# Side-chain changes in a minibinder against ENY2

The target was ENY2, a transcription and mRNA export factor, from mites of the Dermanyssoidea. Its site was largely helical, combining hydrophobic residues with many lysines and arginines. The 78-residue minibinder laid its first helix along this surface and made further contacts through its second. All structures and binding effects described here were predicted computationally, and none was measured.

Target sequence: MNAELSERVKARLVESGEEERIRELLKTRLVSCGWKDELKAEARKLIKERGVNNVNVDELHAHLMPKARSTIPDSVKKELLYEIREFIMRSGGIL

Starting binder sequence: PNIDEDNLTPDELVDVSVELVDEEVVSELIRLGIRAAVIVSPEMEAIAAEGGYSPEELQELAERMEEELLDEGIEAAQ

Modelled complex:
């Protein structure tokens, strides 16, 4: 039930252009709050510890993902949910 | 593919890696946000109302579930 409803909402977000708008909003908020700069600092730290010739993109990605997921501000999550809820309300509910 | 990975400067390694993480996390956030928002849909509200919940209790329940699912879902998505 929730999976079916989620796919319907996702499709409507994409069709309307709202998914793209929300994506850009999130990226802007994550830059503004310092989240992206913190990830860059963590990446530089790992490169310095291991040496640039001993680390690749896949290793950095694996190292960064847990920190990236755990440090997202609650305000960004709430804003995302607000935007999706507003879209659902404007669209007359999930169909 | 990472055709020039052996030729990346430290700054290029950082930028490429962080951009990949940014794209993936934003995609995960949107997916999880959609799941959380669906919980408060009119269909789910109708089901909860049959259980005897007031409109205010449904709102509070939805807010608690959305906070829990968004936090737990993002951390557990991998």
């Amino acid at each position: 039930m929730n999976a079916e409803l989620s796919e319907r909402v996702k499709a409507r977000l994409v069709e309307s252009g709202e998914e793209e708008r929300i994506r850009e909003l999130l990226k802007t908020r994550l830059v503004s709050c310092g989240w992206k700069d913190e990830l860059k600092a963590e990446a530089r730290k790992l490169i310095k510890e291991r040496g640039v010739n001993n680390v690749n993109v896949d290793e950095l990605h694996a190292h960064l993902m847990p920190k990236a997921r755990s440090t997202i501000p609650d305000s960004v999550k709430k804003e995302l949910l607000y935007e999706i809820r507003e879209f659902i309300m404007r669209s007359g509910g999930i169909l | 593919p990472n055709i020039d990975e052996d030729n990346l400067t430290p700054d290029e390694l950082v930028d490429v890696s962080v951009e990949l993480v940014d794209e993936e996390v934003v995609s995960e956030l949107i997916r999880l946000g959609i799941r959380a928002a669906v919980i408060v849909s009119p269909e789910m509200e109708a089901i909860a109302a049959e259980g005897g919940y007031s409109p205010e209790e449904l709102q509070e329940l939805a807010e608690r579930m959305e906070e829990e699912l968004l936090d737990e879902g993002i951390e557990a998505a991998q």

Each mutant was made from the template, meaning the best design up to that point. All changes were in the binder, and residues of ENY2 are identified as target residues.

## The first helix and its flanking contacts

In the presence of p.Pro10Glu, predicted binding appeared essentially unaffected. Pro10, at the beginning of the first helix, had rested against target Val52. Glutamate instead met target Ile47 and formed a salt bridge with target Arg44, as did binder Asp11. The exchange may have been roughly even, and the starting design remained the template.

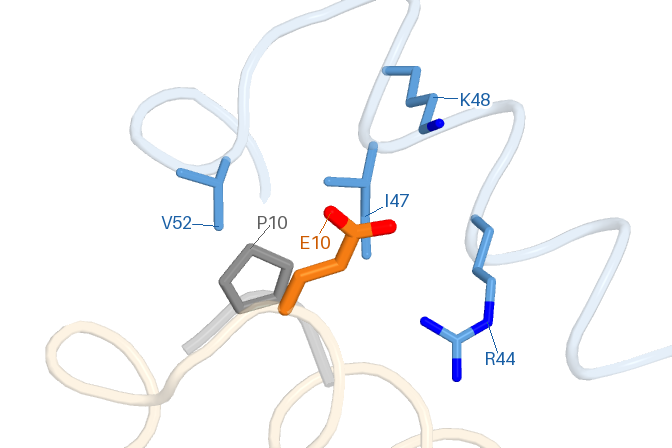
The p.Pro10Glu change beside target Arg44, Ile47 and Val52, with the old side chain gray, the new one orange and target residues blue. These views use one predicted model apiece and draw its polar contacts as dashes; the description keeps to bonds found in a majority of the models.

The combination p.Asp22Trp + p.Val25Thr + p.Gln78Trp made little difference to computed binding. Trp22 gave up a salt bridge to target Lys36 but lay against target Lys27, Val31, Trp35 and Lys36. Thr25 lost valine's contact with target Met65, and the terminal Trp78 found no stable partner. Gains and losses may have cancelled, and the changes were not retained.

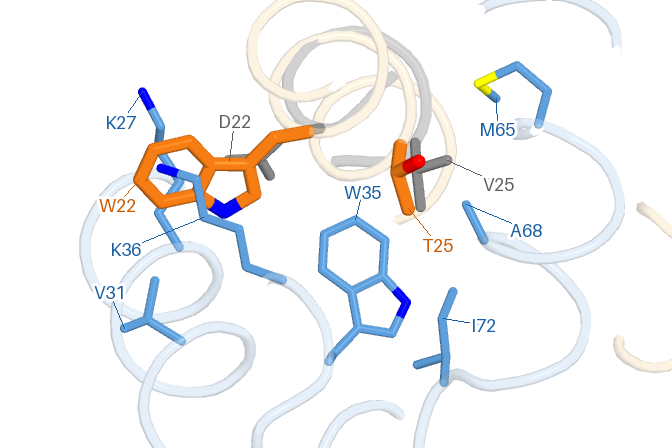
The p.Asp22Trp and p.Val25Thr changes with target Trp35, Lys36, Met65 and Ile72.

Following p.Leu20Gly + p.Arg35Gln + p.Ala37Pro, the binder was predicted to bind far more weakly. Positions 20 and 35 only grazed the target before and after, while position 37 moved from target Ile84 to Ile88 and the binder shifted in the site. Glycine and proline both tend to destabilize helices, so distortion of the first helix was a plausible cause, although no change was isolated.

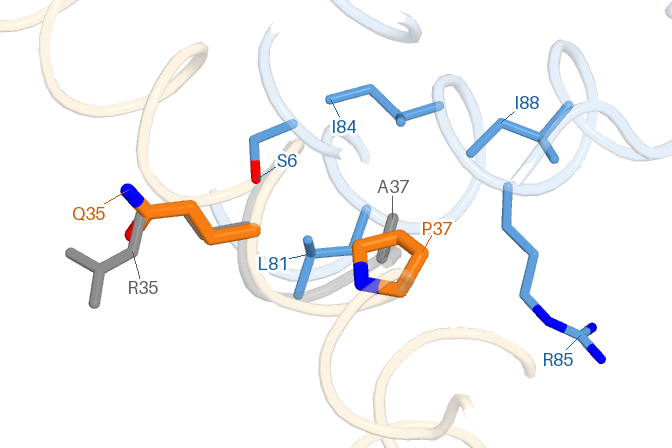
The p.Ala37Pro and p.Arg35Gln changes with target Ser6, Ile84 and Ile88.

Modelled binding strength for the p.Ser17Ala + p.Glu19Asp + p.Ile74Leu mutant seemed higher than for the template. Ala17 kept the contact with target Leu60, and Asp19 kept the salt bridge to target Lys36. In the second helix, Leu74 reached target Ile72 as well as Arg69, while binder Leu13 gained contacts with target Val57 and Leu60. Alanine's preference for helices and leucine's different branching could each have helped. All three changes were carried forward in the new template.

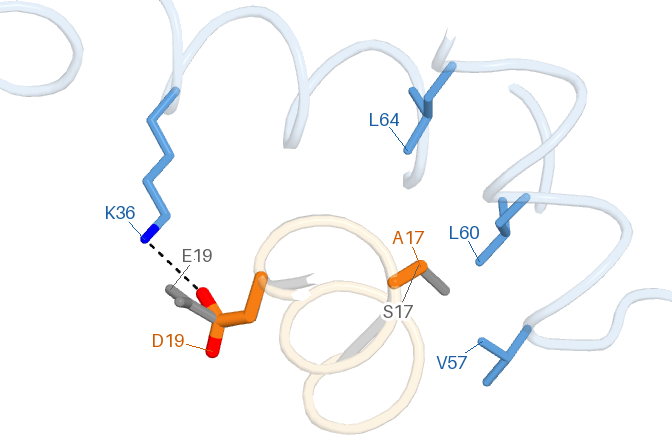
The p.Ser17Ala and p.Glu19Asp changes with target Lys36, Val57, Leu60 and Leu64.

In the presence of p.Leu13Asp, predicted binding appeared greatly diminished. Binder Leu13, early in the first helix, had nestled among target Ile47, Asn56, Val57 and Leu60, of which aspartate reached only Val57. The salt bridge from binder Asp15 to target Lys40 also disappeared. A short, charged side chain was probably costly in this mostly hydrophobic patch.

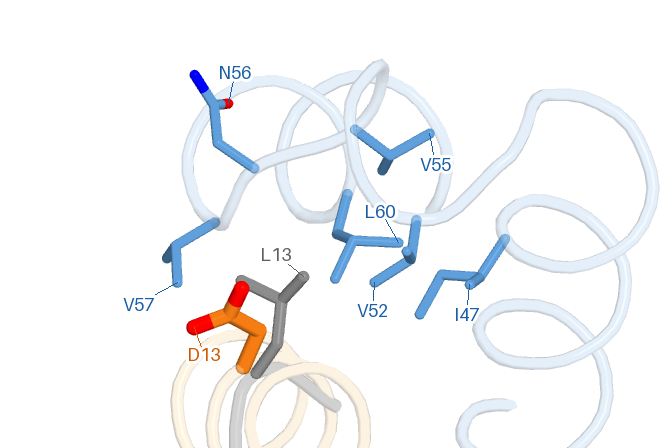
The p.Leu13Asp change among target Ile47, Asn56, Val57 and Leu60.

## The second helix, the terminus and neighbouring surfaces

The p.Leu70Phe change made computed binding weaker. Leu70 in the second helix lay against target Lys77 and Leu81, and phenylalanine kept both while adding target Leu80. These contacts did not explain the decline, although a rigid ring may have fitted less comfortably than leucine.

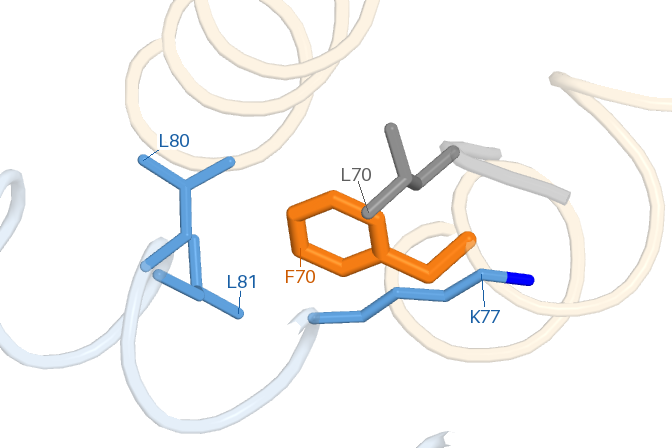
The p.Leu70Phe change beside target Lys77, Leu80 and Leu81.

Following p.Gln78Trp alone, the binder was expected to bind more weakly. The terminal glutamine had brushed target Pro66, Arg69 and Ser70, whereas tryptophan skimmed target Ser70 and Ile72. A distant contact between binder Glu5 and target Val57 was also lost. As in the earlier combination, the large ring apparently found no pocket to occupy.

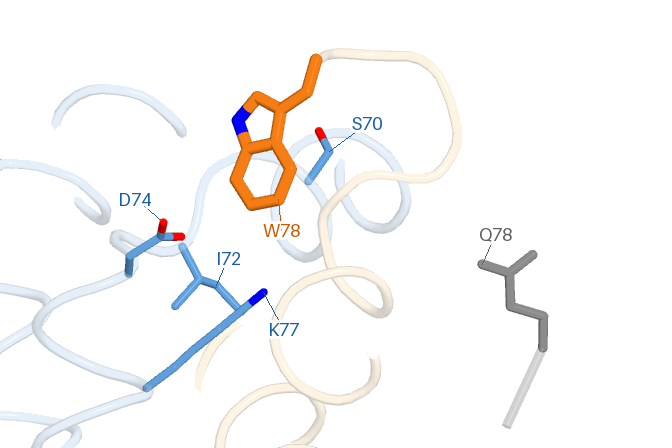
The p.Gln78Trp change near target Ser70 and Ile72, with the old binder superimposed on the new pose.

Predicted binding strength for the p.Asp19Glu + p.Ser27Asp + p.Ala46Glu mutant seemed lower than for the template. Among these first-helix positions, binder Glu19 still paired with target Lys36, Asp27 replaced a hydrogen bond to target Arg23 with a salt bridge, and position 46 remained without a partner. Packing was lost between binder Asp22 and target Lys36, and between binder Val26 and target Leu26, which may have outweighed the new charge pair.

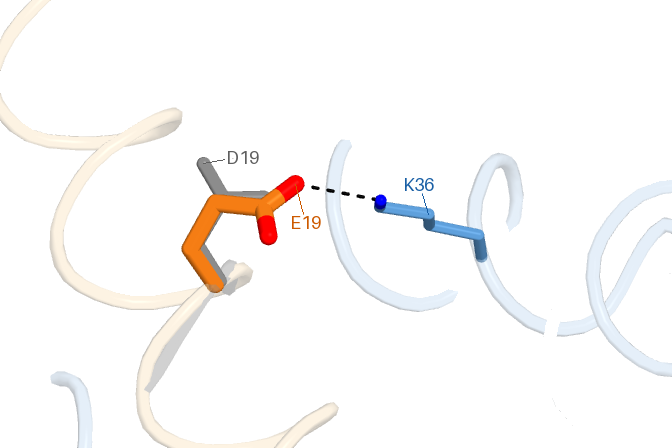
The p.Asp19Glu change beside target Lys36.

In the presence of p.Val14Ile + p.Leu74Met + p.Gln78Asn, modelled binding appeared diminished. Ile14 added target Ile47 to its contacts with target Lys40, Ala43 and Arg44, but binder Leu13 lost that same partner. Met74 made only glancing contacts where leucine had pressed against target Arg69 and Ile72, and Asn78 made no lasting ones. Looser packing at either end of the site could have been responsible.

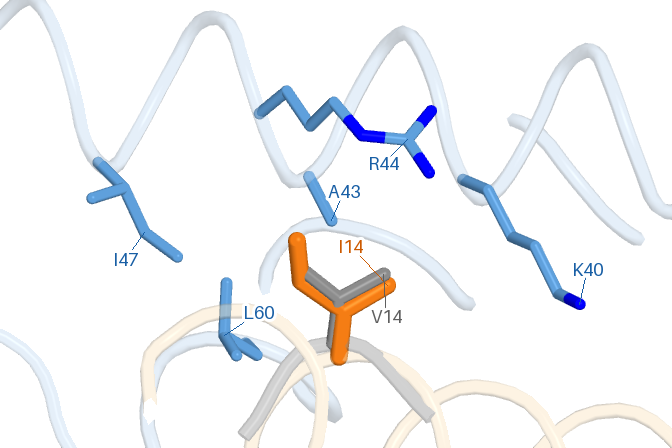
The p.Val14Ile change with target Lys40, Ala43, Arg44 and Ile47.

The p.Gly33Leu change made predicted binding weaker. Gly33 in the first helix had sat just within reach of target Leu80, Leu81 and Ile84. Leucine settled against target Leu80, but binder Glu23 lost its salt bridge to target Arg23 and binder Ile30 lost contact with target Glu19. The added bulk may have disturbed the seating of the helix.

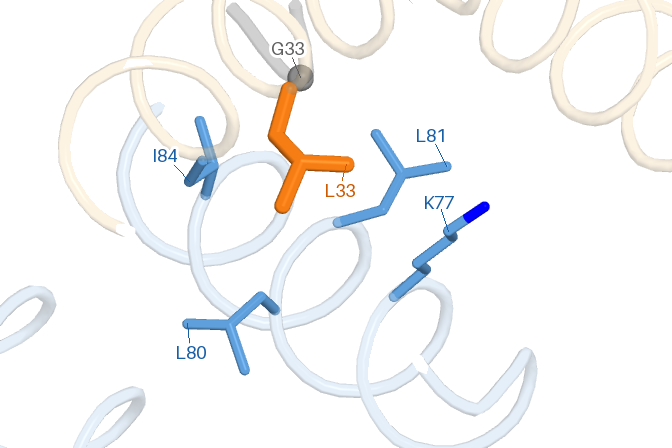
The p.Gly33Leu change with target Leu80, Leu81 and Ile84.

Following p.Leu74Val, the binder was computed to bind more weakly. Leucine's contacts with target Arg69 and Ile72 disappeared, and valine established no replacement. Since isoleucine and methionine had also failed to pack against target Ile72, this position probably depended on both length and shape.

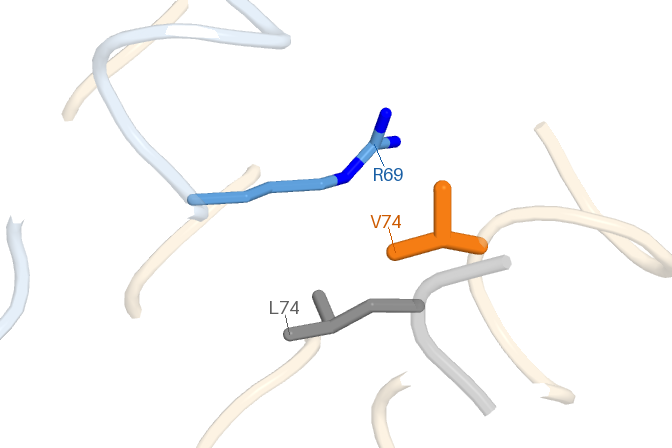
The p.Leu74Val change near target Arg69, with the old binder superimposed on the new pose.

Expected binding strength for the p.Arg35Glu + p.Ala62Ser + p.Leu70Phe mutant seemed lower than for the template. Positions 35 and 62 remained at the margins, near target Ser6 and Arg85 respectively. Phe70 again added target Leu80, while binder Asp71 came close to the like-charged target Asp74. The result agreed with that for p.Leu70Phe alone, although the other changes may have contributed.

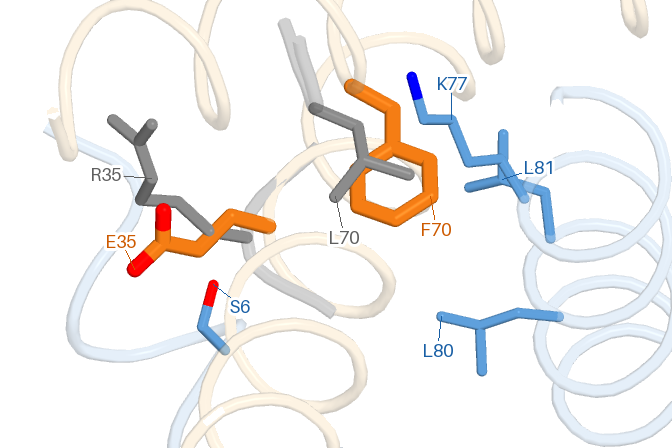
The p.Leu70Phe and p.Arg35Glu changes with target Ser6, Lys77, Leu80 and Leu81.

In the presence of p.Ala46Arg, predicted binding appeared enhanced. Neither residue at this position, far along the first helix, made a persistent contact with the target, and binder Leu13 lost its packing against target Val57 and Leu60. The contacts therefore did not explain the gain. One possibility was that arginine eased charge repulsion within the acidic binder. The change was carried forward in the new template.

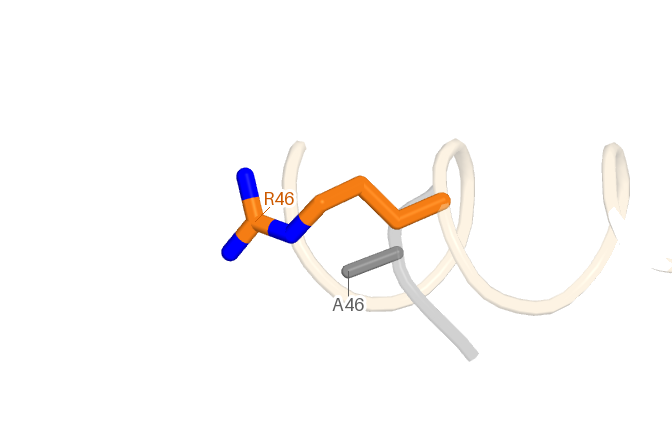
The p.Ala46Arg change, with the old binder superimposed on the new pose and no target residue near enough to show.

On this template, p.Leu70Phe made modelled binding much weaker. The ring touched target Lys77 but lost leucine's contact with target Leu81, this time without gaining target Leu80. Every mutant carrying Phe70 had thus fared worse than its template, suggesting that this surface suited the smaller aliphatic side chain.

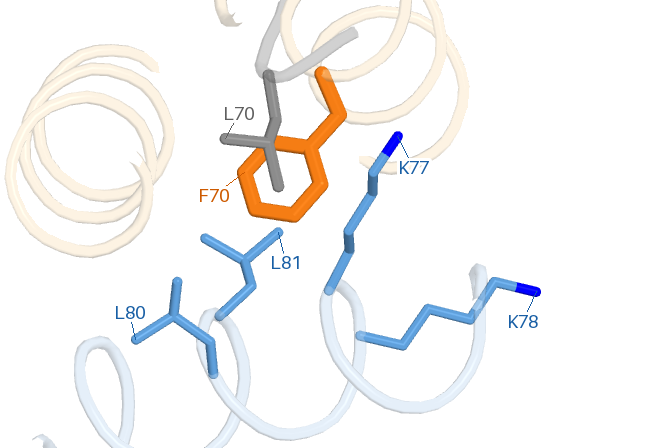
The p.Leu70Phe change with target Lys77, Lys78, Leu80 and Leu81.

## The middle of the first helix

Following p.Leu20Ser, the binder was predicted to bind about as strongly as before. Leu20 had only brushed target Val57 and His61, and serine formed a hydrogen bond to that histidine. Binder Leu13 also regained target Val57 and Leu60. This edge position apparently tolerated a small polar residue, but the template kept leucine.

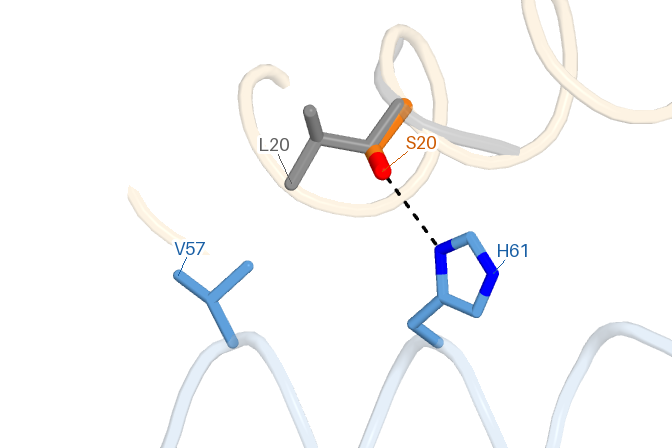
The p.Leu20Ser change beside target Val57 and His61.

Computed binding strength for the p.Asp15Gln + p.Val18Trp + p.Glu28Gln mutant seemed far lower than for the template. Salt bridges from position 15 to target Lys40 and from position 28 to target Arg69 became hydrogen bonds. Trp18 added a contact with target Trp35, but binder Asp19 lost its salt bridge to target Lys36, and binder Asp22 no longer packed against target Trp35 and Lys36. Lost charge pairing and crowding were both plausible causes and could not be separated.

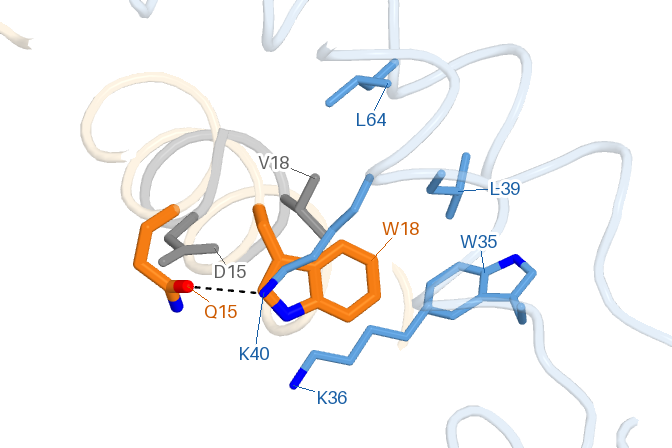
The p.Val18Trp and p.Asp15Gln changes with target Trp35, Lys36, Leu39 and Lys40.

In the presence of p.Val21Tyr, predicted binding appeared sharply diminished. Val21 had fitted against target His61, Leu64 and Met65. Tyrosine kept these, reached target Leu60 and hydrogen-bonded to the backbone of target Val57 and His61. However, binder Leu13, Val16 and Glu67 lost contacts with target Asn56, Val57 and Lys78 respectively. The larger side chain may have gained its local contacts at the expense of the overall fit.

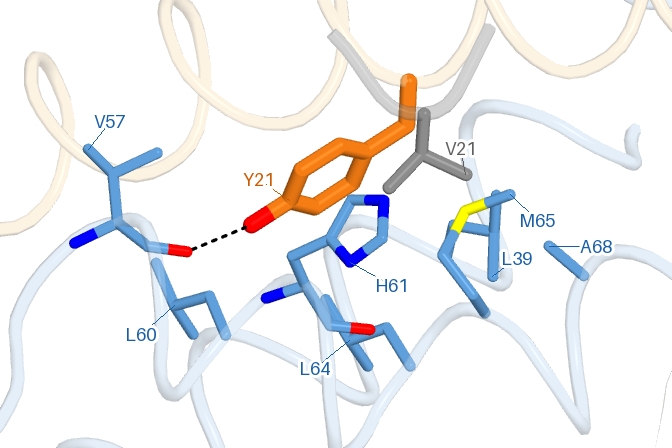
The p.Val21Tyr change among target Val57, Leu60, His61, Leu64 and Met65.

The combination p.Glu24Arg + p.Leu29Thr + p.Glu63Asp made modelled binding weaker. Arg24 stayed against target Met65 but lost the hydrogen bond to target His61. Thr29 kept target Leu80 and exchanged target Ile72 for Leu26, while Asp63 in the second helix gained a salt bridge with target Arg85. That bridge may have been outweighed by a positive charge facing a basic site, or by a smaller, polar residue among hydrophobic partners.

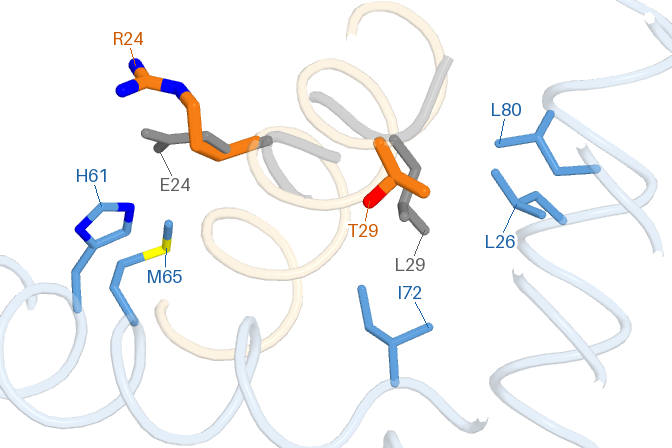
The p.Glu24Arg and p.Leu29Thr changes with target Leu26, His61, Met65, Ile72 and Leu80.

## The interface as a whole

The best design carried p.Ser17Ala + p.Glu19Asp + p.Ala46Arg + p.Ile74Leu. Its predicted binding was far better than that of the starting design, and its interface was modelled with confidence.

Final binder sequence: PNIDEDNLTPDELVDVAVDLVDEEVVSELIRLGIRAAVIVSPEMERIAAEGGYSPEELQELAERMEEELLDEGLEAAQ

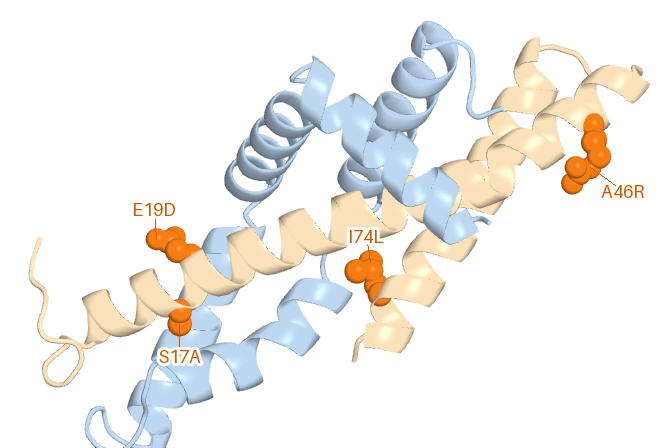
The final complex, with the target pale blue, the binder pale orange and the side chains that differ from the start as orange spheres.

The predictions favored a first helix with an aliphatic face of moderate bulk. Binder Leu13 called for a hydrophobic side chain near target Ile47, and Val21 for a compact one against target His61, Leu64 and Met65. Binder Val14, Ala17, Val18, Val25, Val26, Leu29, Ile30 and Ile34 extended this face, and glycine was preferred to leucine at position 33. On the second helix, leucine was favored at position 70, against target Lys77 and Leu81, and at position 74, against target Arg69 and Ile72.

Around this core, the favored design matched the target's positive charges with acidic residues. Binder Asp15 paired with target Lys40, Asp19 and Asp22 with target Lys36, Glu23 with target Arg23 and Lys27, Glu28 with target Arg69, Glu66 with target Arg85, and Asp71 with target Lys77, although none of these binder residues was changed alone. Arginine was favored over alanine at position 46 without a direct contact, and positions 10 and 20 tolerated polar replacements.

The predictions argued against aspartate at position 13, valine at 74, and the aromatic residues tried at 21, 70 and 78. Combined changes also cautioned against introducing glycine or proline within the first helix, enlarging Val18 or neutralizing the acidic residues. Added local contacts often accompanied weaker predicted binding, so the models favored side chains that preserved the fit along the whole site.